Client: My target is a thioredoxin domain-containing protein from Flavobacterium, and my binder is a nanobody.

The target sequence is: MKNLKLVVALFLVSFGAFAQTESKVYAVVTKADWCPTCKEHGTRVITEVLPLYKEPVVSILVYDVTDSETKKASSVALESLGIDKEITKRNVTGEIAFINAKTKKIISRISVAKSNEQIKKAFDQAIIKSKLN

The starting nanobody is: QVQLQESGGGLVQAGGSLRLSCAASGSDISRYTITWYRQAPGKQREWVATMLDFAVLLYASSVEGRFTLSRDNAKNTVYLQMNSLKPEDTAVYYCNLVRRGRRYWGQGTQVTVSS

Modelled complex:
Amino acid sequence: MKNLKLVVALFLVSFGAFAQTESKVYAVVTKADWCPTCKEHGTRVITEVLPLYKEPVVSILVYDVTDSETKKASSVALESLGIDKEITKRNVTGEIAFINAKTKKIISRISVAKSNEQIKKAFDQAIIKSKLN
Amino acid sequence: QVQLQESGGGLVQAGGSLRLSCAASGSDISRYTITWYRQAPGKQREWVATMLDFAVLLYASSVEGRFTLSRDNAKNTVYLQMNSLKPEDTAVYYCNLVRRGRRYWGQGTQVTVSS
């Protein structure tokens, strides 16, 4: 009886951790307040697309390059995840970069100027590709 | 089903502050993306702020630096702290919860900023 209760408790904790690491994609949105593409399309993507993709399968991150202070602040998470160099070497605003959380490599990229349907497809394909590696 | 109740609106002078609340029942608010919209008479609904998760907060440029999102999981409530209010902020404010294509709206709360 005691051992069964202990096994159940440990099992439940393990389920949460296991589910979060099986197939995970980092979706990194690079933005700036001065970016015309971000101004024109950013609200639509934020309100209509990004909310469809959440933990544990997708972690959405924002890299805000508006100025040096926003860049420093938003890069902290990228550095802790080991993906800062992959993101910063391209330096394109108004873009979503999909990164395999396990390998830390770029899967694909898409502009926020694309349609909601195209961006959703890019998310879905990135998730599929993350499972293949 | 999930039900939302906005509160905290009212009349305030320019430069003042209000805190809006969006309280949810029927589901855990932490499972949702929470968005605030506002609509002034004769204008289109305008995006204000989005909480994608506890660490990813996004604001419209018109409110950035003045408005702050926060959440109290124990009360199952999201807050919009509105500081340095301007007459242009006058609107009905709506809370919206989104998960996997399902959207839930509150009834709205009126914010009026007088000069």
């Amino acid at each position: 009886m005691k051992n069964l209760k202990l096994v159940v408790a440990l099992f439940l904790v393990s389920f949460g951790a296991f589910a979060q690491t099986e197939s995970k994609v980092y979706a990194v949105v690079t933005k700036a307040d001065w970016c015309p593409t971000c101004k024109e399309h950013g609200t639509r993507v934020i309100t209509e697309v990004l909310p469809l993709y959440k933990e544990p399968v997708v972690s959405i991150l924002v890299y805000d390059v508006t100025d040096s202070e926003t860049k420093k602040a938003s890069s902290v998470a990228l550095e802790s995840l080991g993906i800062d160099k992959e993101i910063t070497k391209r330096n394109v605003t108004g873009e979503i970069a999909f990164i395999n959380a396990k390998t830390k490599k770029i899967i694909s990229r898409i502009s926020v100027a694309k349609s909601n349907e195209q961006i959703k497809k890019a998310f879905d394909q990135a998730i599929i590709k993350s499972k293949l590696n | 089903q999930v039900q939302l109740q906005e509160s905290g609106g009212g009349l305030v002078q320019a430069g003042g502050s209000l805190r809006l609340s969006c309280a949810a029942s029927g589901s855990d608010i932490s499972r949702y993306t929470i968005t605030w919209y506002r609509q002034a008479p004769g204008k289109q609904r305008e995006w204000v702020a989005t909480m994608l998760d506890f660490a990813v907060l996004l604001y419209a440029s018109s409110v950035e630096g003045r408005f702050t999102l926060s959440r109290d999981n124990a009360k199952n409530t999201v807050y919009l702290q509105m500081n340095s209010l301007k007459p242009e902020d006058t609107a009905v404010y709506y809370c919206n919860l989104v998960r996997r294509g399902r959207r839930y709206w509150g009834q709205g709360t009126q914010v009026t900023v007088s000069s």

What does the site look like?

Consultant: It spans helices, strands and loops of the target. Nonpolar residues such as Ile46, Leu50, Pro51, Ile60 and Val62 lie alongside charged ones such as Lys54 and Glu55. None of these binders has been made or assayed, so structures and outcomes alike are predictions. Numbering runs sequentially along each chain, without an antibody scheme.

Client: What happens with Leu52 to Met plus Val56 to Tyr, both in the binder's CDR2 loop?

Consultant: That mutant is predicted to bind worse than the start. It trades two branched side chains for a flexible one and a large ring. Neither design has a dependable placement on the target, so I cannot name a lost contact or divide the blame.

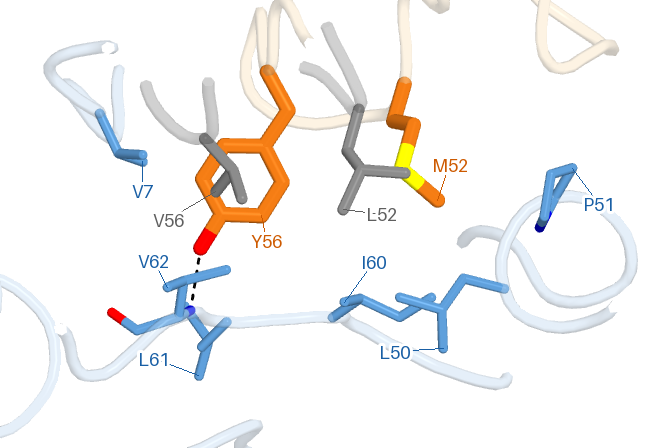
Leu52 to Met and Val56 to Tyr, with old side chains gray, new ones orange, and target residues including Leu50, Pro51, Ile60 and Val62 blue. Throughout, dashed lines are the polar contacts of just the one model drawn; the text goes by what most predictions agree on, which may be fewer bonds.

Client: And Leu52 to Glu?

Consultant: Predicted affinity falls relative to the start. A negative charge replaces a hydrocarbon side chain, which could be costly if the position is buried, but the binding geometry remains uncertain.

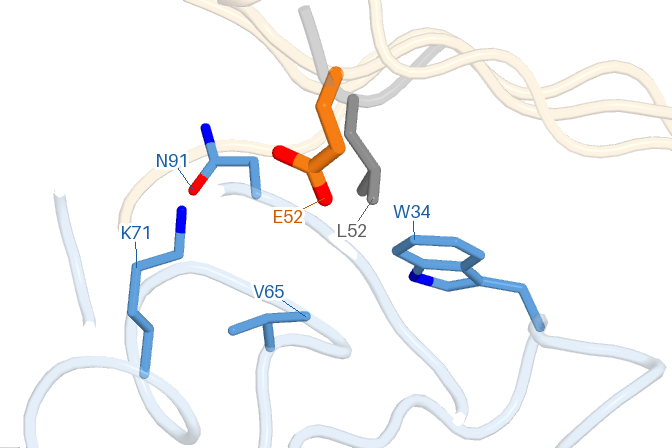
Leu52 to Glu, with the old binder laid onto the new pose and target Trp34, Val65, Lys71 and Asn91 drawn.

Client: How does Val56 to Met fare?

Consultant: It scores below the start. Methionine is still nonpolar, but longer and more mobile than valine. The position may prefer something compact, though there are no reliable contacts to confirm that.

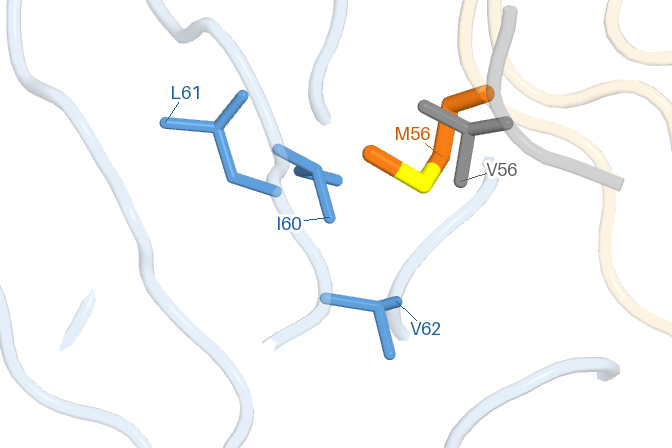
Val56 to Met, shown with target Ile60, Leu61 and Val62.

Client: What about Thr50 to His, also in CDR2?

Consultant: The predicted effect is negative, so the start remains the running best. A histidine ring needs more room than threonine. Crowding is only a guess, since the complex is still poorly defined.

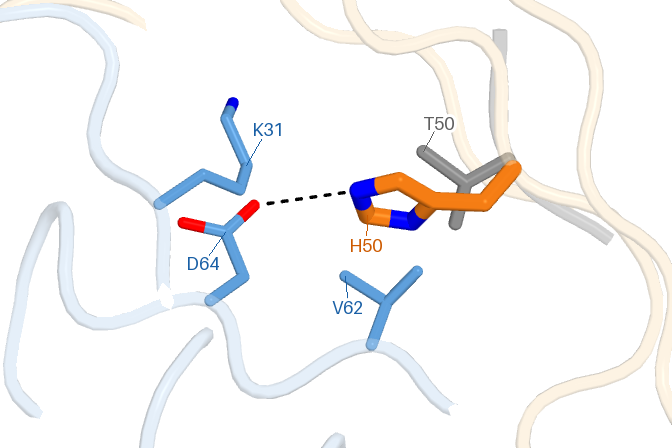
Thr50 to His, with the old binder laid onto the new pose and target Lys31, Val62 and Asp64 drawn.

Client: Suppose Tyr32 to Ile, in CDR1, comes together with Thr50 to Leu.

Consultant: The pair is predicted to bind worse than the start. It removes an aromatic ring at one position and adds nonpolar bulk at the other. Either could be responsible, and no trustworthy pose helps separate them.

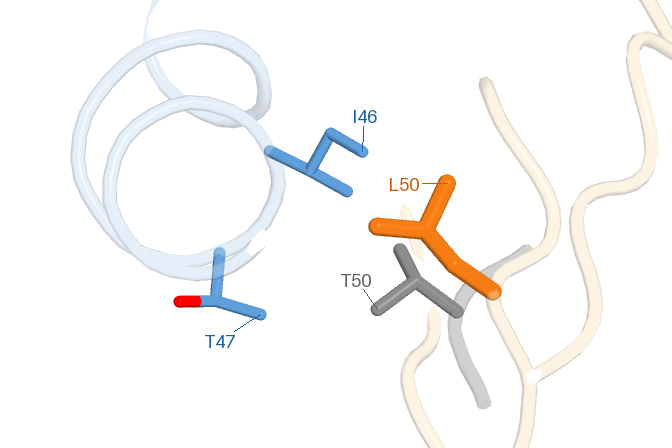
Thr50 to Leu, shown with target Ile46 and Thr47.

Client: And Thr50 to Ser?

Consultant: Predicted affinity rises, and this mutant becomes the running best. The binder now has a placement clear enough to interpret, with Ser50 just grazing Ile46 on a target helix. That contact seems too light to explain the gain. Serine keeps threonine's hydroxyl and drops its methyl group, so I infer that less bulk lets the neighbouring residues settle against the target. The losses with histidine and with the pair containing leucine fit that reading. Ser50 is carried forward.

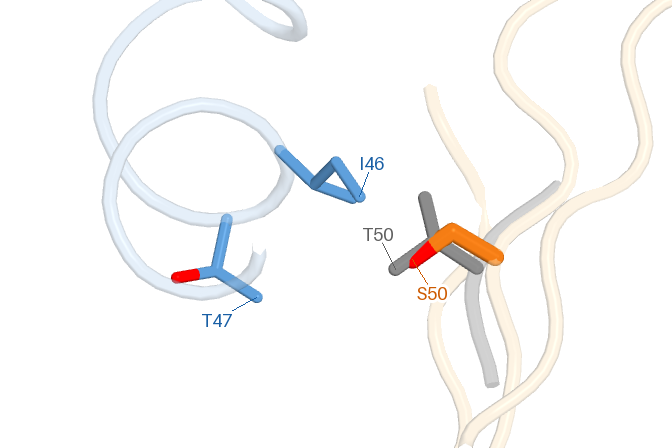
Thr50 to Ser, shown with target Ile46 and Thr47.

Client: On that background, what does Leu58 to Met in CDR2 do?

Consultant: It scores below the running best. The binder's Leu58 rests against target Ile46, whereas with methionine the placement becomes uncertain. Both are hydrophobic and similar in size, which suggests that leucine's branched shape matters here.

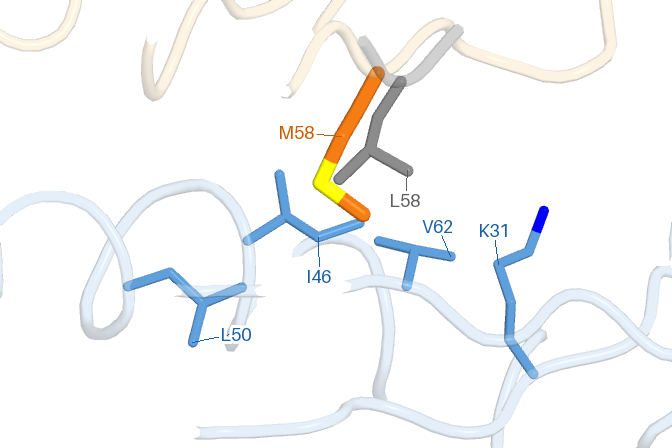
Leu58 to Met, shown with target Lys31, Ile46, Leu50 and Val62.

Client: What about Gly101 to Arg, in CDR3?

Consultant: Predicted affinity drops. Glycine makes no consistent contact with the target, and arginine only brushes target Leu52. The binder also moves, and its Asp53 is no longer near the like charge of target Glu55. That ought to help, so the contacts do not explain the loss. Perhaps the loop needs glycine's backbone freedom.

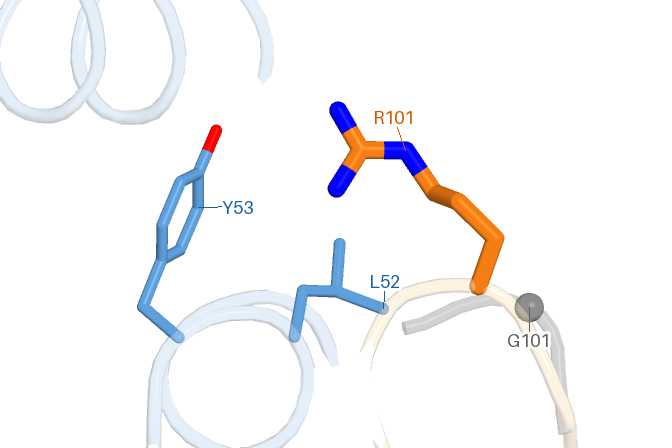
Gly101 to Arg, shown with target Leu52 and Tyr53.

Client: How does Tyr32 to Asn come out?

Consultant: It is predicted to bind far worse. The binder's Tyr32 has only a glancing contact with target Lys54, yet the asparagine mutant cannot be placed reliably. The ring may support the binder's own loops, which would also fit the loss when isoleucine replaces it in the earlier pair.

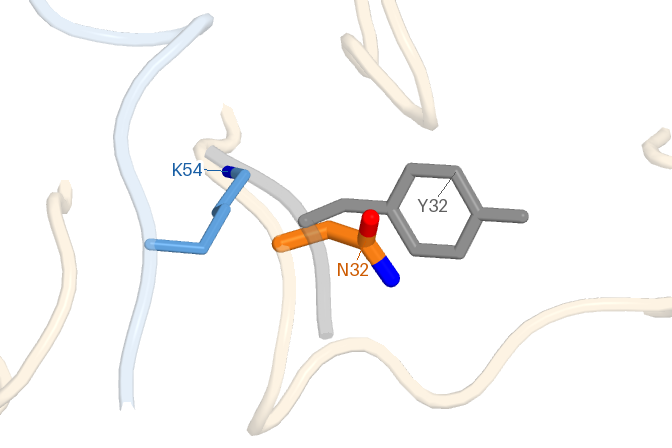
Tyr32 to Asn, shown with target Lys54.

Client: And next door in CDR1, Arg31 to Tyr?

Consultant: The predicted effect is negative. Arg31 lightly touches target Lys54, and exchanging its flexible, charged chain for a ring leaves the pose in doubt. Removing a positive charge near that lysine is apparently not enough to help, and this faint contact does not account for the result.

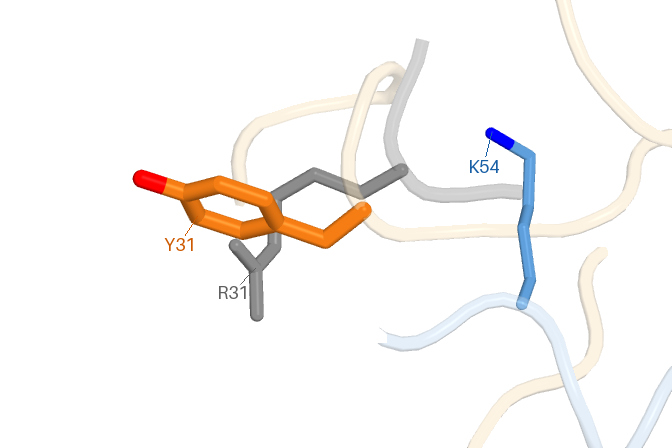
Arg31 to Tyr, shown with target Lys54.

Client: What does Leu58 to Pro do?

Consultant: Predicted affinity falls sharply. The leucine that lies against target Ile46 is gone, and so is any dependable pose. Proline has less reach, restricts the backbone and lacks an amide hydrogen, so it may disturb the local fold as well as the packing. That could be why it costs more than methionine.

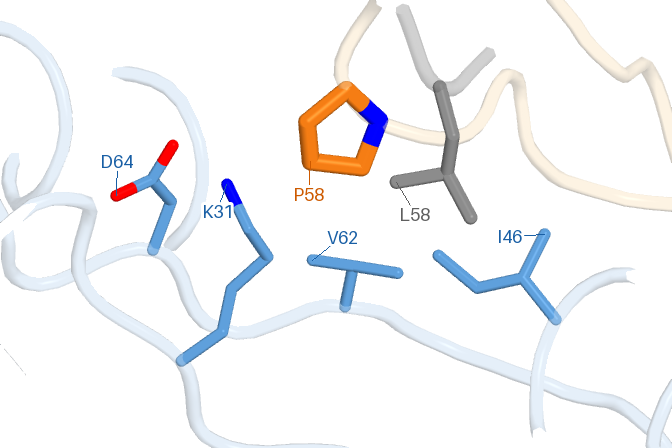
Leu58 to Pro, with the mutant laid onto the earlier design's pose and target Lys31, Ile46, Val62 and Asp64 drawn.

Client: What about Val56 to Tyr, this time leaving position 52 alone?

Consultant: It scores far below the running best. Valine skims Ile60 and Val62 on a target strand, while the tyrosine mutant has no clear docking position. With methionine also unfavourable, I infer that there is little room here for a larger side chain.

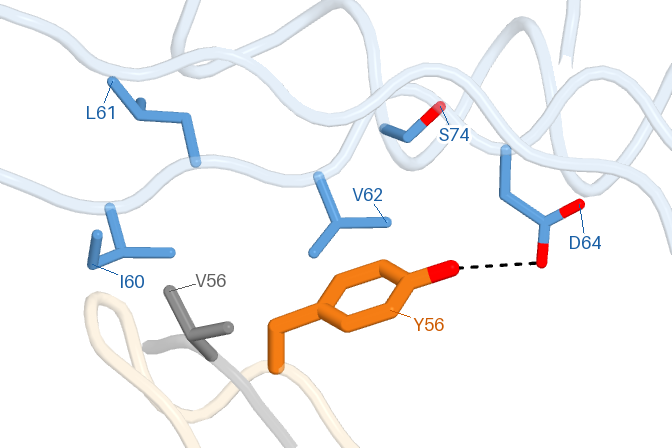
Val56 to Tyr, shown with target Ile60, Leu61, Val62, Asp64 and Ser74.

Client: And Asp53 to Asn, in CDR2?

Consultant: That mutant is predicted to bind worse. The binder's Asp53 sits close to target Glu55, so a neutral side chain of similar shape might be expected to ease repulsion. Instead the placement becomes unreliable. The charge may be useful because target Lys54 is also nearby, but that is an inference.

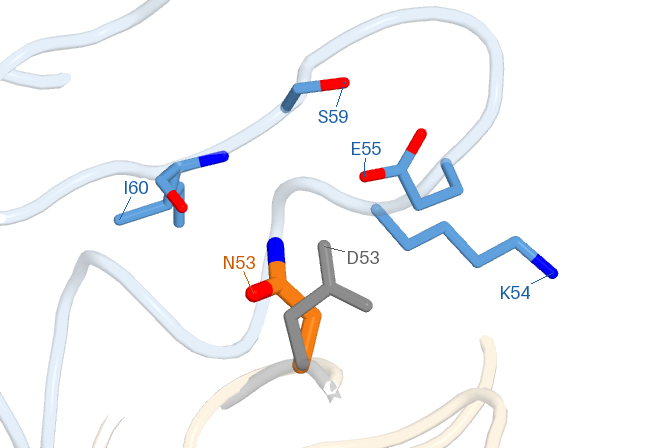
Asp53 to Asn, shown with target Lys54, Glu55, Ser59 and Ile60.

Client: How about Arg99 to Lys, in CDR3?

Consultant: Predicted affinity falls. Arg99 just reaches target Pro51, and with lysine the contacts are uncertain. The positive charge is preserved, so arginine's flat tip or its richer hydrogen bonding may be what counts.

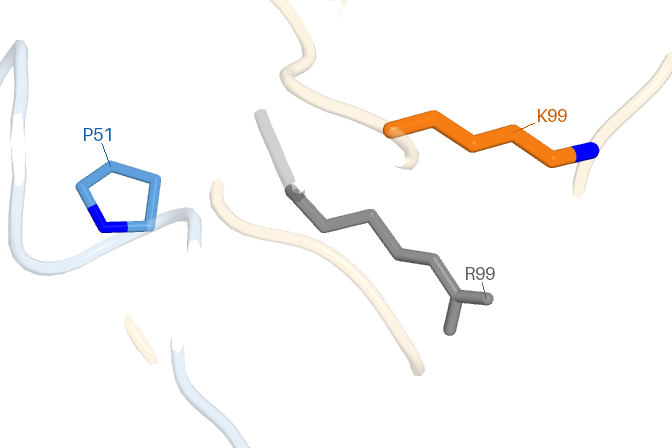
Arg99 to Lys, shown with target Pro51.

Client: And Arg100 to Leu, beside it?

Consultant: The predicted effect is strongly negative, and the Ser50 design stays the running best. Arg100 makes light contact with target Pro51 and Leu52. Leucine might seem suited to those nonpolar neighbours, yet it yields no convincing pose. Arginine's length or charge probably supplies something those contacts do not reveal.

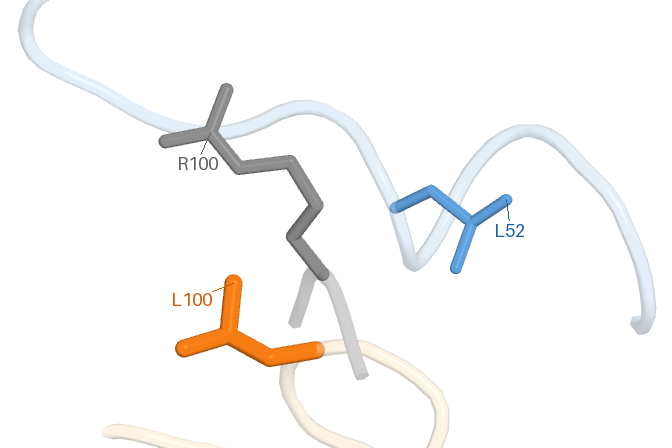
Arg100 to Leu, shown with target Leu52.

Client: What happens with the binder's Leu52 to Phe?

Consultant: It is predicted to bind better and becomes the running best. Leucine lies against target Leu50, with a backbone hydrogen bond to target Lys54. Phenylalanine keeps the Leu50 contact and extends to target Ile46 and Pro51. Its broad ring plausibly covers this hydrophobic helical patch more fully, a preference consistent with the losses for glutamate and for the pair containing methionine.

The binder also repositions. Its Asp53 and Phe54 now press against target Glu55, and Asp53 hydrogen bonds to that residue's backbone, so some of the gain may be indirect. Phe52 is kept along with Ser50.

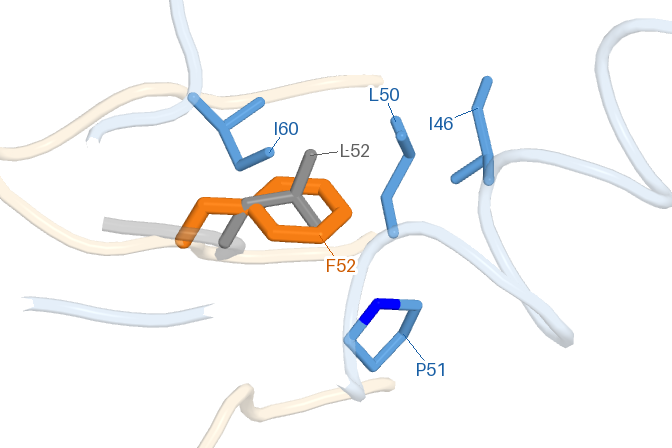
Leu52 to Phe, shown with target Ile46, Leu50, Pro51 and Ile60.

Client: What about Arg31 to Glu in CDR1, combined with Phe54 to Tyr in CDR2?

Consultant: The pair scores above the running best, and both mutations are kept. Glu31 only grazes target Lys54, as arginine does, although its charge is now complementary. Where Phe54 meets target Glu55, Tyr54 also lies against target Ser59, Leu61 and Leu81 as the pose adjusts again. A ring with a hydroxyl may suit that mix of polar and nonpolar surface. The visible contact gain is at position 54, but neither mutation appears alone, so neither can take the credit.

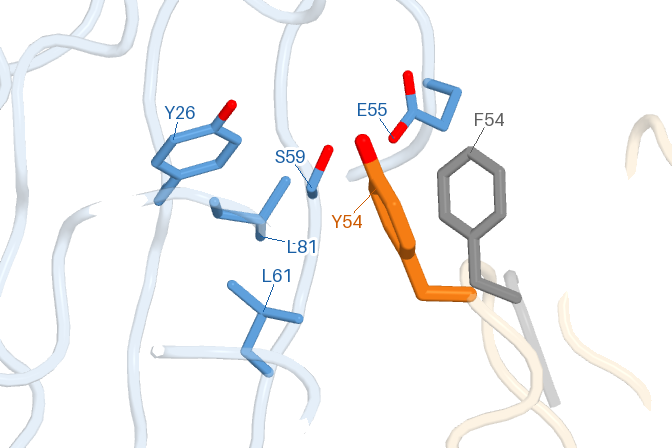
Phe54 to Tyr, shown with target Tyr26, Glu55, Ser59, Leu61 and Leu81.

Client: Which design is best overall?

Consultant: The one combining Arg31 to Glu, Thr50 to Ser, Leu52 to Phe and Phe54 to Tyr. It is predicted to bind far better than the start, with moderate confidence in the modelled interface.

Its sequence is: QVQLQESGGGLVQAGGSLRLSCAASGSDISEYTITWYRQAPGKQREWVASMFDYAVLLYASSVEGRFTLSRDNAKNTVYLQMNSLKPEDTAVYYCNLVRRGRRYWGQGTQVTVSS

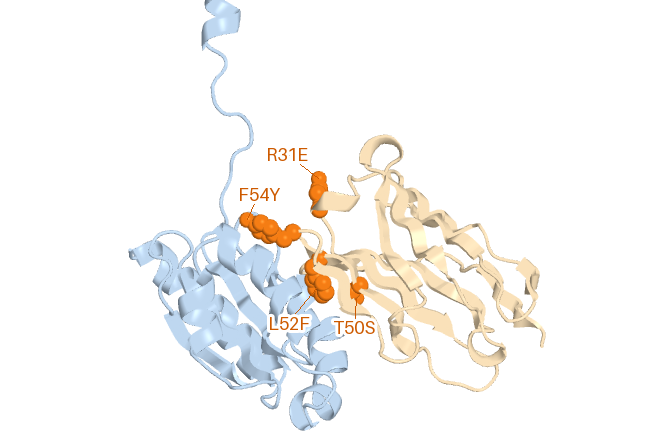
The whole final complex, with the target pale blue, the binder pale orange, and side chains that differ from the start as orange spheres.

Client: So what does this target want from a binder?

Consultant: The predictions favor a hydrophobic centre built around CDR2. An aromatic Phe52 covers target Ile46, Leu50, Pro51 and Ile60. A branched Leu58 meets target Ile46 and Val62, a compact Val56 also meets Val62, and Tyr54 reaches from target Glu55 to Leu81. Position 50 does best as a small serine. The binder's framework contributes too, with Tyr37 and Trp47 against the helix bearing target Thr47, while its Thr33 and Val98 contact target Pro51.

Around that centre, they favor keeping two charges. In the final model, the binder's Asp53 forms a salt bridge with target Lys54, and its Arg100 forms one with target Asp124. Tyr32, Arg99 and Gly101 are worth retaining despite little or no direct contact, and Glu31 is supported only in company with Tyr54.

The predictions argue against extra bulk at binder positions 50 and 56, a negative charge at 52, methionine or especially proline at 58, and removing the charge at 53 or 100.